# Mutating a nanobody against a Burkholderiaceae ester cyclase

Target, an ester cyclase from Burkholderiaceae: MEHLHEMPHSPQRRLIVDFYRAIAAHDIELLRTVVSRDWQYIPAISNDQFGPDQLIPAFKRLASGLRKMKIDLLDVLVSDDRVAVRASVSGTQIGPIIGVAATSKPIKFAVHAFHEVKNGKIMRTWHLEDWLSVLQQIGRTP

Starting nanobody (numbered sequentially, not by an antibody scheme): DVQLQASGGGSVQAGGSLRLSCVASQNIEHSVLVGWYRQVPGSQRERVALIYLGVIIYAGSVEGRFTISRDNAKNSIYLQMNNLKPEDSAVYYCRAALTRSYWGQGTQVTVSS

Modelled complex:
Amino acid sequence: MEHLHEMPHSPQRRLIVDFYRAIAAHDIELLRTVVSRDWQYIPAISNDQFGPDQLIPAFKRLASGLRKMKIDLLDVLVSDDRVAVRASVSGTQIGPIIGVAATSKPIKFAVHAFHEVKNGKIMRTWHLEDWLSVLQQIGRTP
Amino acid sequence: DVQLQASGGGSVQAGGSLRLSCVASQNIEHSVLVGWYRQVPGSQRERVALIYLGVIIYAGSVEGRFTISRDNAKNSIYLQMNNLKPEDSAVYYCRAALTRSYWGQGTQVTVSS
């Protein structure tokens, strides 16, 4: 069995780290370089597939609603062309998020994702966000 | 459970307009995704218009002709369809997603040449 310690030097790991860094920093140019033109983003809430031109505006809107947005990568596991991520997103809500006007409250929520890497770029992403926890933190229990 | 009731379909001539409505049995204001899909028998259900994380996304074939909107006070989602073409004929389904997806029963749109 290979040792789990090889993670910091994996090209797939670096690509995924850059992906999340780009989102947190509003770095659209970097984001477009790490994803394929044919990138398919698949949110767990639906089976829809979004391309970069559709999804990047959604990321920008979300990120603009969080002051000091931070994405902590808690686990990054690489197996062949797949990268599994456990992450935590945090920030202060200064703009609308999922229909809720700014509350100025701190929020922190879990993200779990699988990424498929091909030809040095992210080709596909299955992404799950704990939106229910977000609603509970900002005072909107379902 | 959230129940979605779609309505507003019908028959129109090409170039005509229809407005679809979808009323939810519960508050859907905080949905991550709301939208409209359509299906022709024997084909996969296809995306028409969505509001995803506050961003409006249209299928290329309907952009400029269709407008999605919502009225949170009425728990409703709308699709204004203008300059309808025969290829727009389908069953139209509304959707709302928060922790899971909820679908309307569909409303038939038939556009004759």

All structures and binding effects described here were computed, not measured.

## Round 1: L98F

L98F was expected to enhance affinity. In CDR3, Leu98 had rested against the target's Leu135 and Pro142, whereas phenylalanine spanned Trp131, Leu132 and Leu135 on a target helix. The broader ring probably covered this hydrophobic patch better, outweighing a few contacts lost elsewhere. This variant became the reference, the design to build on and compare against.

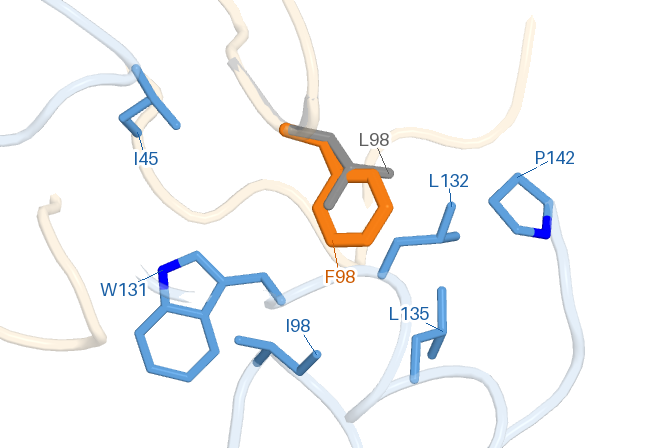
L98F beside target Trp131, Leu132 and Leu135, with the old side chain gray, the new one orange and target residues blue. Only one of the repeated predictions is pictured each time, with dashes for its possible hydrogen bonds; the text goes by what most predictions agree on, which may be fewer bonds.

## Round 2: F98S

F98S produced a large predicted loss. Serine gave up all three helix contacts and only grazed target Ile45, while the binder's Arg47 lost a salt bridge to target Asp48. A small polar group presumably left the hydrophobic patch uncovered. Phe98 stayed.

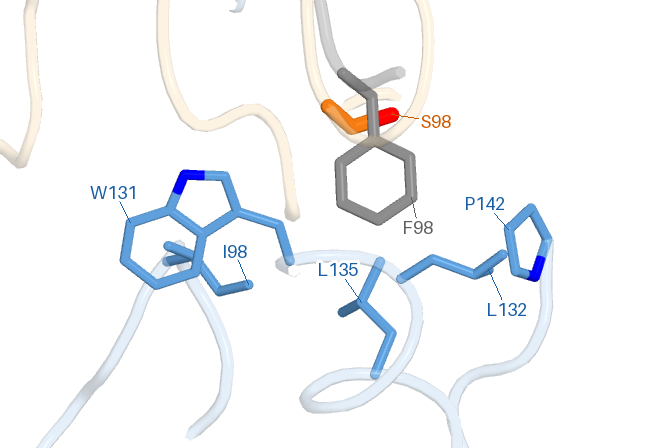
F98S with target Trp131, Leu132, Leu135 and Pro142.

## Round 3: R95K

The predicted effect of R95K was positive. This CDR3 position kept its salt bridge to target Asp48, and simple packing against target Ser46 became a hydrogen bond. The binder also gained contacts from Arg47 to target Gln54 and from Ala97 to target Ile45. Lysine's compact charged tip may have suited this polar loop better, and it joined the reference.

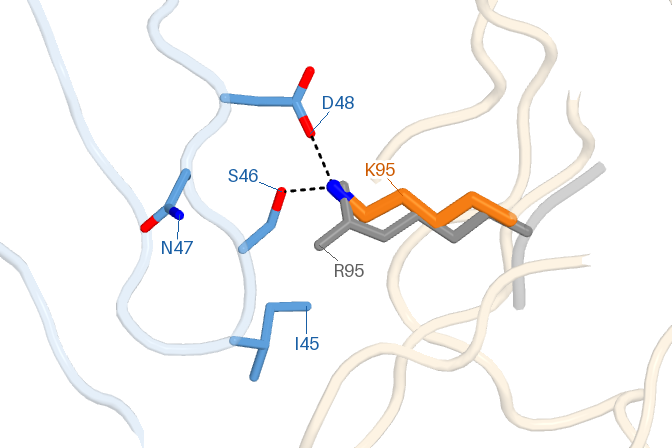
R95K at the target loop from Ile45 to Asp48.

## Round 4: G54Y

G54Y came out behind in the prediction. Gly54 in CDR2 had only brushed target Arg61. Tyrosine leaned on the target's Arg61 and Ile97 and hydrogen-bonded to its backbone from Pro96 to Ile98. However, binder Arg47 lost target Phe50 and Gln54, and binder Tyr52 lost target Ala58. The new contacts apparently came at the expense of more useful ones, so glycine remained.

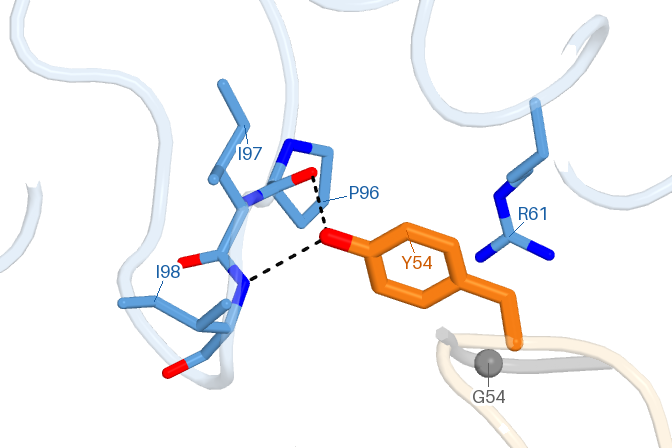
G54Y with target Arg61, Pro96, Ile97 and Ile98.

## Round 5: L53M and K95R

Together, L53M and K95R were expected to reduce affinity sharply. In CDR2, Leu53 had bridged the target's Ala58 and Trp131, but methionine reached only Trp131, and neighboring Tyr52 also left target Ala58. Arg95 still bonded to target Ser46 and Asp48. Looser packing and the reversal of round 3 may both have contributed, and neither mutation was kept.

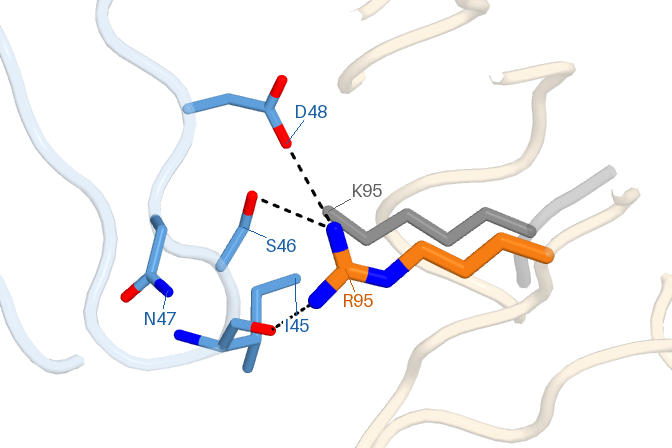
K95R near target Ser46 and Asp48.

## Round 6: V55Y

V55Y left predicted affinity about the same. Valine in CDR2 had contacted the target's Pro57, Ala58 and Arg61. Tyrosine held the first two, while the backbone of binder Gly54 picked up a hydrogen bond to Arg61. The trade seemed even, and the reference kept Val55.

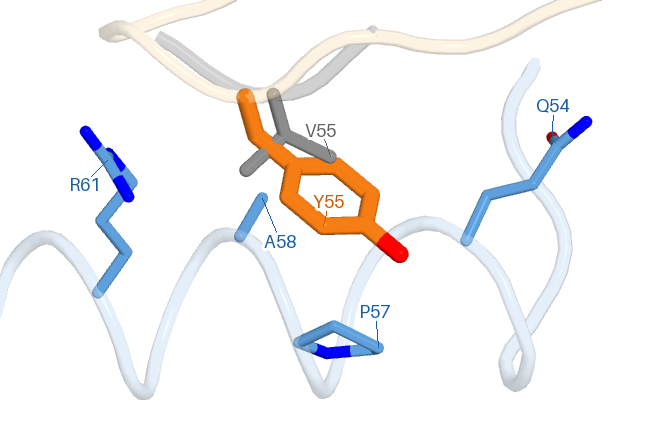
V55Y with target Pro57, Ala58 and Arg61.

## Round 7: H30D and L53M

Pairing H30D with L53M had a strongly negative predicted effect. In CDR1, Asp30 gained a salt bridge to target Arg140 but lacked histidine's hydrogen bond to the backbone of target Ile98. Met53 and Tyr52 again lost target Ala58, and binder Arg47 lost its bonds to target Asp48 and Gln54. One new charge pair apparently could not cover these losses, though the blame could not be divided. Both mutations were dropped.

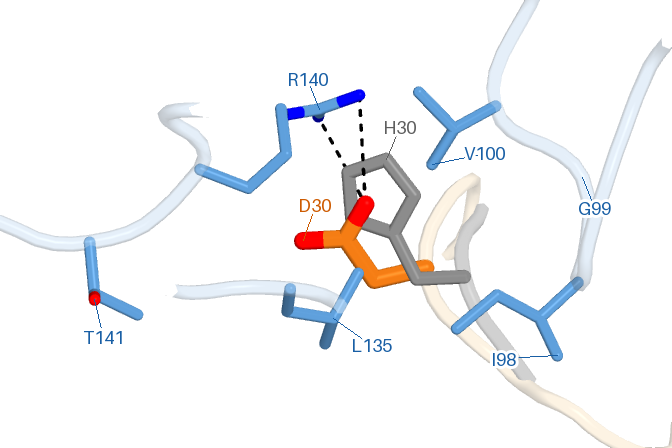
H30D among target Ile98, Leu135 and Arg140.

## Round 8: E29Q and L33I

E29Q with L33I, both in CDR1, came out ahead in the prediction. Position 29 remained at the fringe, near target Ile98 and Gly99. Where Leu33 had only skimmed the surface, isoleucine settled against target Ile45 and Phe50, and binder Leu53 gained target Phe59. Better hydrophobic packing was a plausible cause, but removing the charge at 29 could also have mattered. Both entered the reference.

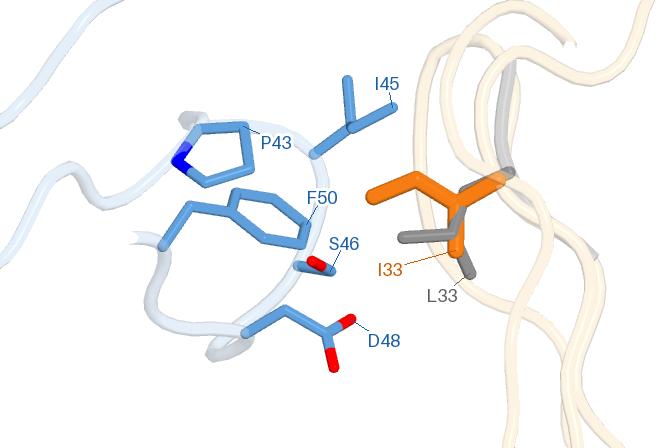
L33I beside target Ile45 and Phe50.

## Round 9: Y52R

Y52R gave a large predicted loss, and the variant could not be placed reliably on the target. Its contacts were therefore unknown. Tyr52 in CDR2 had lain against target Phe50 and Ala58, a nonpolar site that would probably accommodate a charge poorly. Tyrosine stayed.

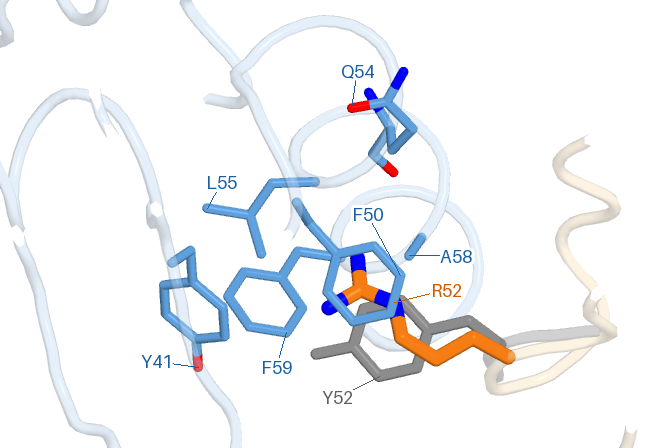
Y52R laid onto the earlier design's pose, with target Phe50, Leu55 and Ala58.

## Round 10: L50Y

L50Y was expected to reduce affinity. Either side chain at this CDR2 position touched target Phe50, but with tyrosine the binder's Leu53, Val55 and Ile57 lost target Phe59, Ala58 and Phe50, respectively. The larger ring may have nudged its neighbors out of place, and it was not adopted.

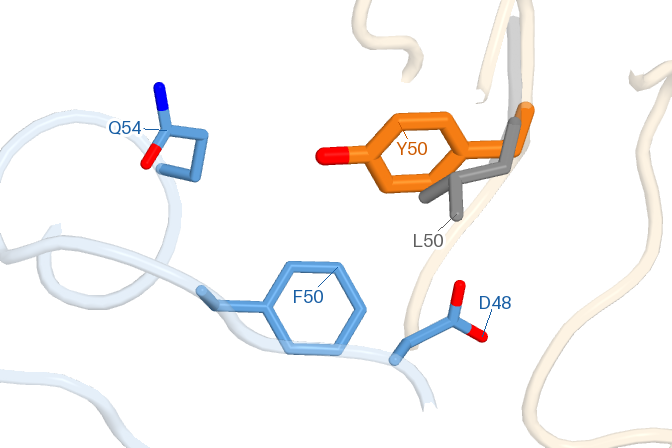
L50Y near target Asp48, Phe50 and Gln54.

## Round 11: G54I and I57V

G54I plus I57V fell far behind in the prediction. Ile54 reached target Leu62 and Ile97, and Val57 kept isoleucine's partners, target Phe50 and Gln54. Yet the nanobody shifted, and despite some new contacts, its His30, Tyr37 and Tyr52 lost interactions with target Ile98, Asp48 and Phe50, respectively. Bulk at 54 may have forced the move, although neither mutation was tested alone. Both were discarded.

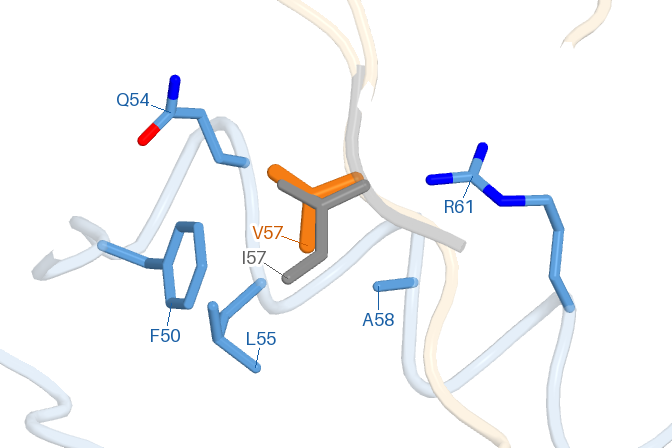
I57V with target Phe50 and Gln54, the old binder laid onto the new pose.

## Round 12: L53S

For L53S, the predicted effect was negative. Leucine had nestled among target Ala58, Phe59 and Trp131, while serine offered only a backbone hydrogen bond to target Arg61. That was probably a poor substitute for filling a hydrophobic site, so Leu53 remained.

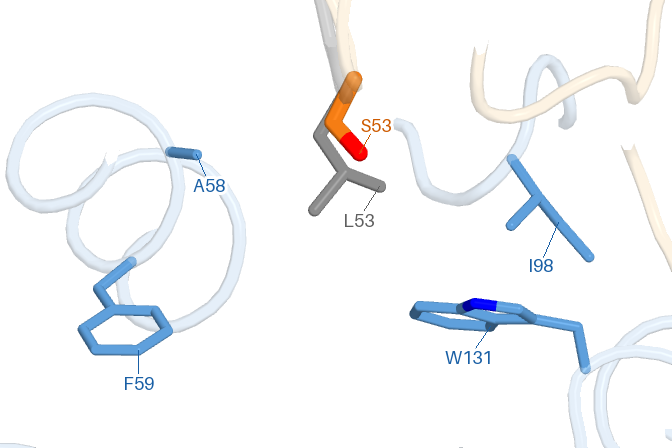
L53S among target Ala58, Phe59 and Trp131.

## Round 13: R100K

R100K was essentially neutral in the prediction. Both side chains at this CDR3 position made only glancing contact with target Ile45, and the positive charge was preserved. The reference was unchanged.

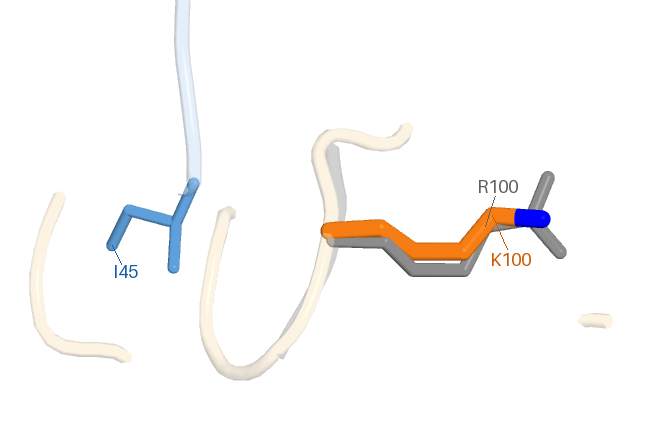
R100K near target Ile45.

## Round 14: Y52V and L53F

A large predicted loss followed Y52V with L53F. Val52 held target Phe50 but not Ala58. Phe53 kept target Ala58 and Trp131 and added a backbone hydrogen bond to Arg61, but lost Phe59. Moving the aromatic ring one position along CDR2 seemed to spoil the fit, and the pair was rejected.

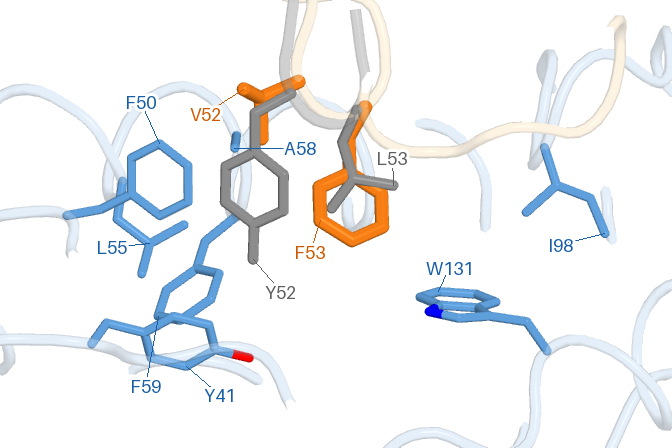
Y52V and L53F with target Phe50, Ala58, Phe59 and Trp131.

## Round 15: F98K and S101K

F98K and S101K together were expected to reduce affinity greatly. Lys98 abandoned the target's Trp131, Leu132, Leu135 and Pro142. Also in CDR3, Lys101 exchanged serine's hydrogen bonds to the backbone of target Ile45 for packing on that residue and a bond to target Asn47. The exposed hydrophobic patch echoed round 2, though either lysine could have contributed. Neither was carried forward.

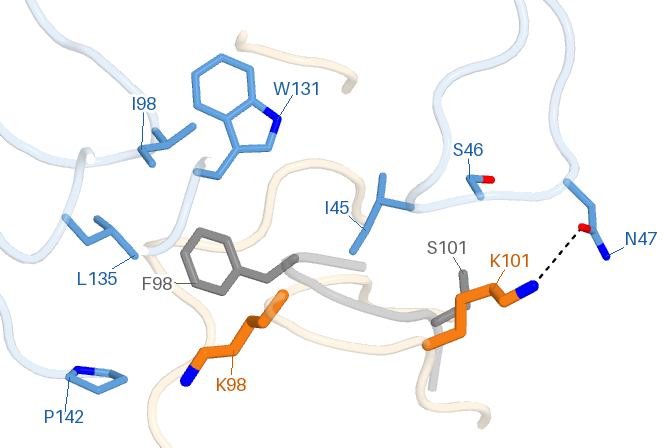
F98K and S101K with target Ile45, Asn47, Trp131 and Leu135.

## Round 16: G54S

G54S brought a predicted loss. Serine engaged target Arg61 through packing and a backbone hydrogen bond, but binder Val55 lost that arginine and Leu53 lost target Phe59. Since even a small side chain was unfavorable, the loop may have needed a backbone shape that glycine adopts most easily. Gly54 stayed.

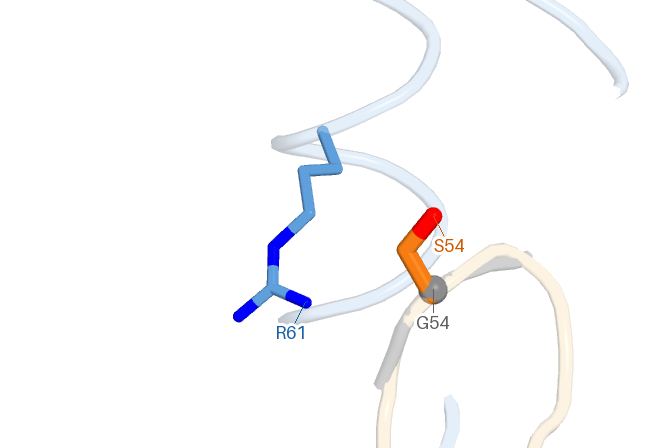
G54S beside target Arg61.

## Round 17: Y52V

Y52V alone came out behind in the prediction, though less severely than with L53F. Valine retained target Phe50 but lost Ala58, and binder Leu53 slipped off target Ala58 and Phe59. The ring at 52 probably helped position its neighbor as well as touching the target. Valine was not kept.

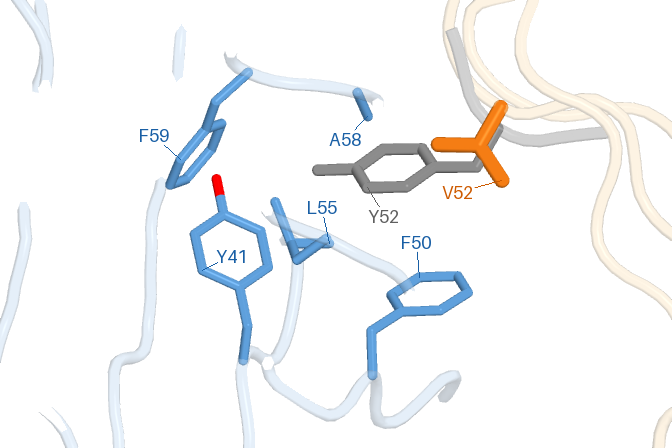
Y52V with target Phe50, Ala58 and Phe59.

## Round 18: Y52F

Y52F made no appreciable difference to predicted affinity. Phenylalanine preserved the contacts with target Phe50 and Ala58 and added Leu55, suggesting that the ring mattered more than the hydroxyl. The reference retained Tyr52.

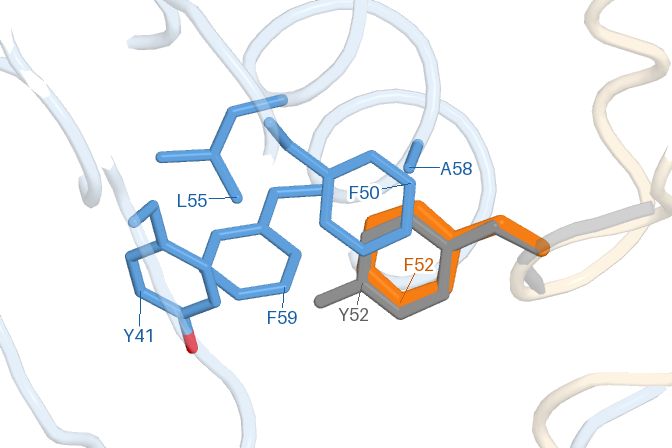
Y52F with target Phe50, Leu55 and Ala58.

## The final design and what the predictions favor

The best design was the reference from round 8, carrying E29Q, L33I, R95K and L98F. It came out far ahead of the starting nanobody in the prediction, with a confidently modelled interface.

Final sequence: DVQLQASGGGSVQAGGSLRLSCVASQNIQHSVIVGWYRQVPGSQRERVALIYLGVIIYAGSVEGRFTISRDNAKNSIYLQMNNLKPEDSAVYYCKAAFTRSYWGQGTQVTVSS

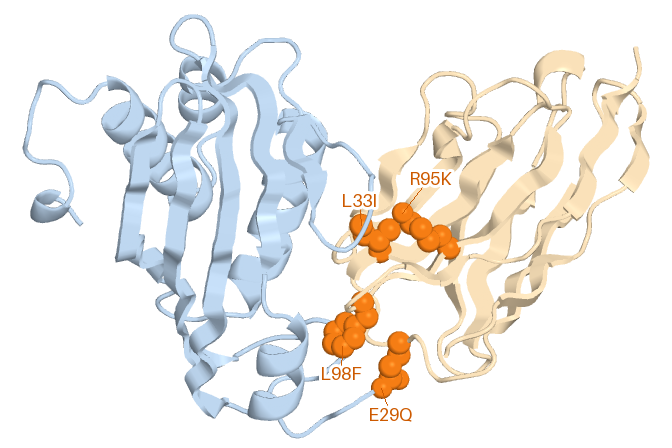
The final complex, with the target pale blue, the binder pale orange and side chains that differ from the start as orange spheres.

The predictions favor a binder that covers two hydrophobic areas. An aromatic side chain at 98 suits the target's Trp131, Leu132, Leu135 and Pro142. Around target Phe50, Ala58 and Phe59, they favor tyrosine or phenylalanine at 52 and leucines at 50 and 53. Ile33, introduced together with Gln29, extends that packing to target Ile45.

On the target's polar loop, lysine is preferred over arginine at binder position 95, opposite Asp48. Binder His30 and Ser101 supply hydrogen bonds to the target backbone, though neither was changed alone. Positions 55 and 100 each tolerated the one substitution tried.

The models argue against small polar or charged residues at 98, valine or arginine at 52, serine at 53, tyrosine at 50 and replacing Gly54. Several such mutations made new contacts while neighbors lost theirs, so each added contact needs weighing against what it displaces.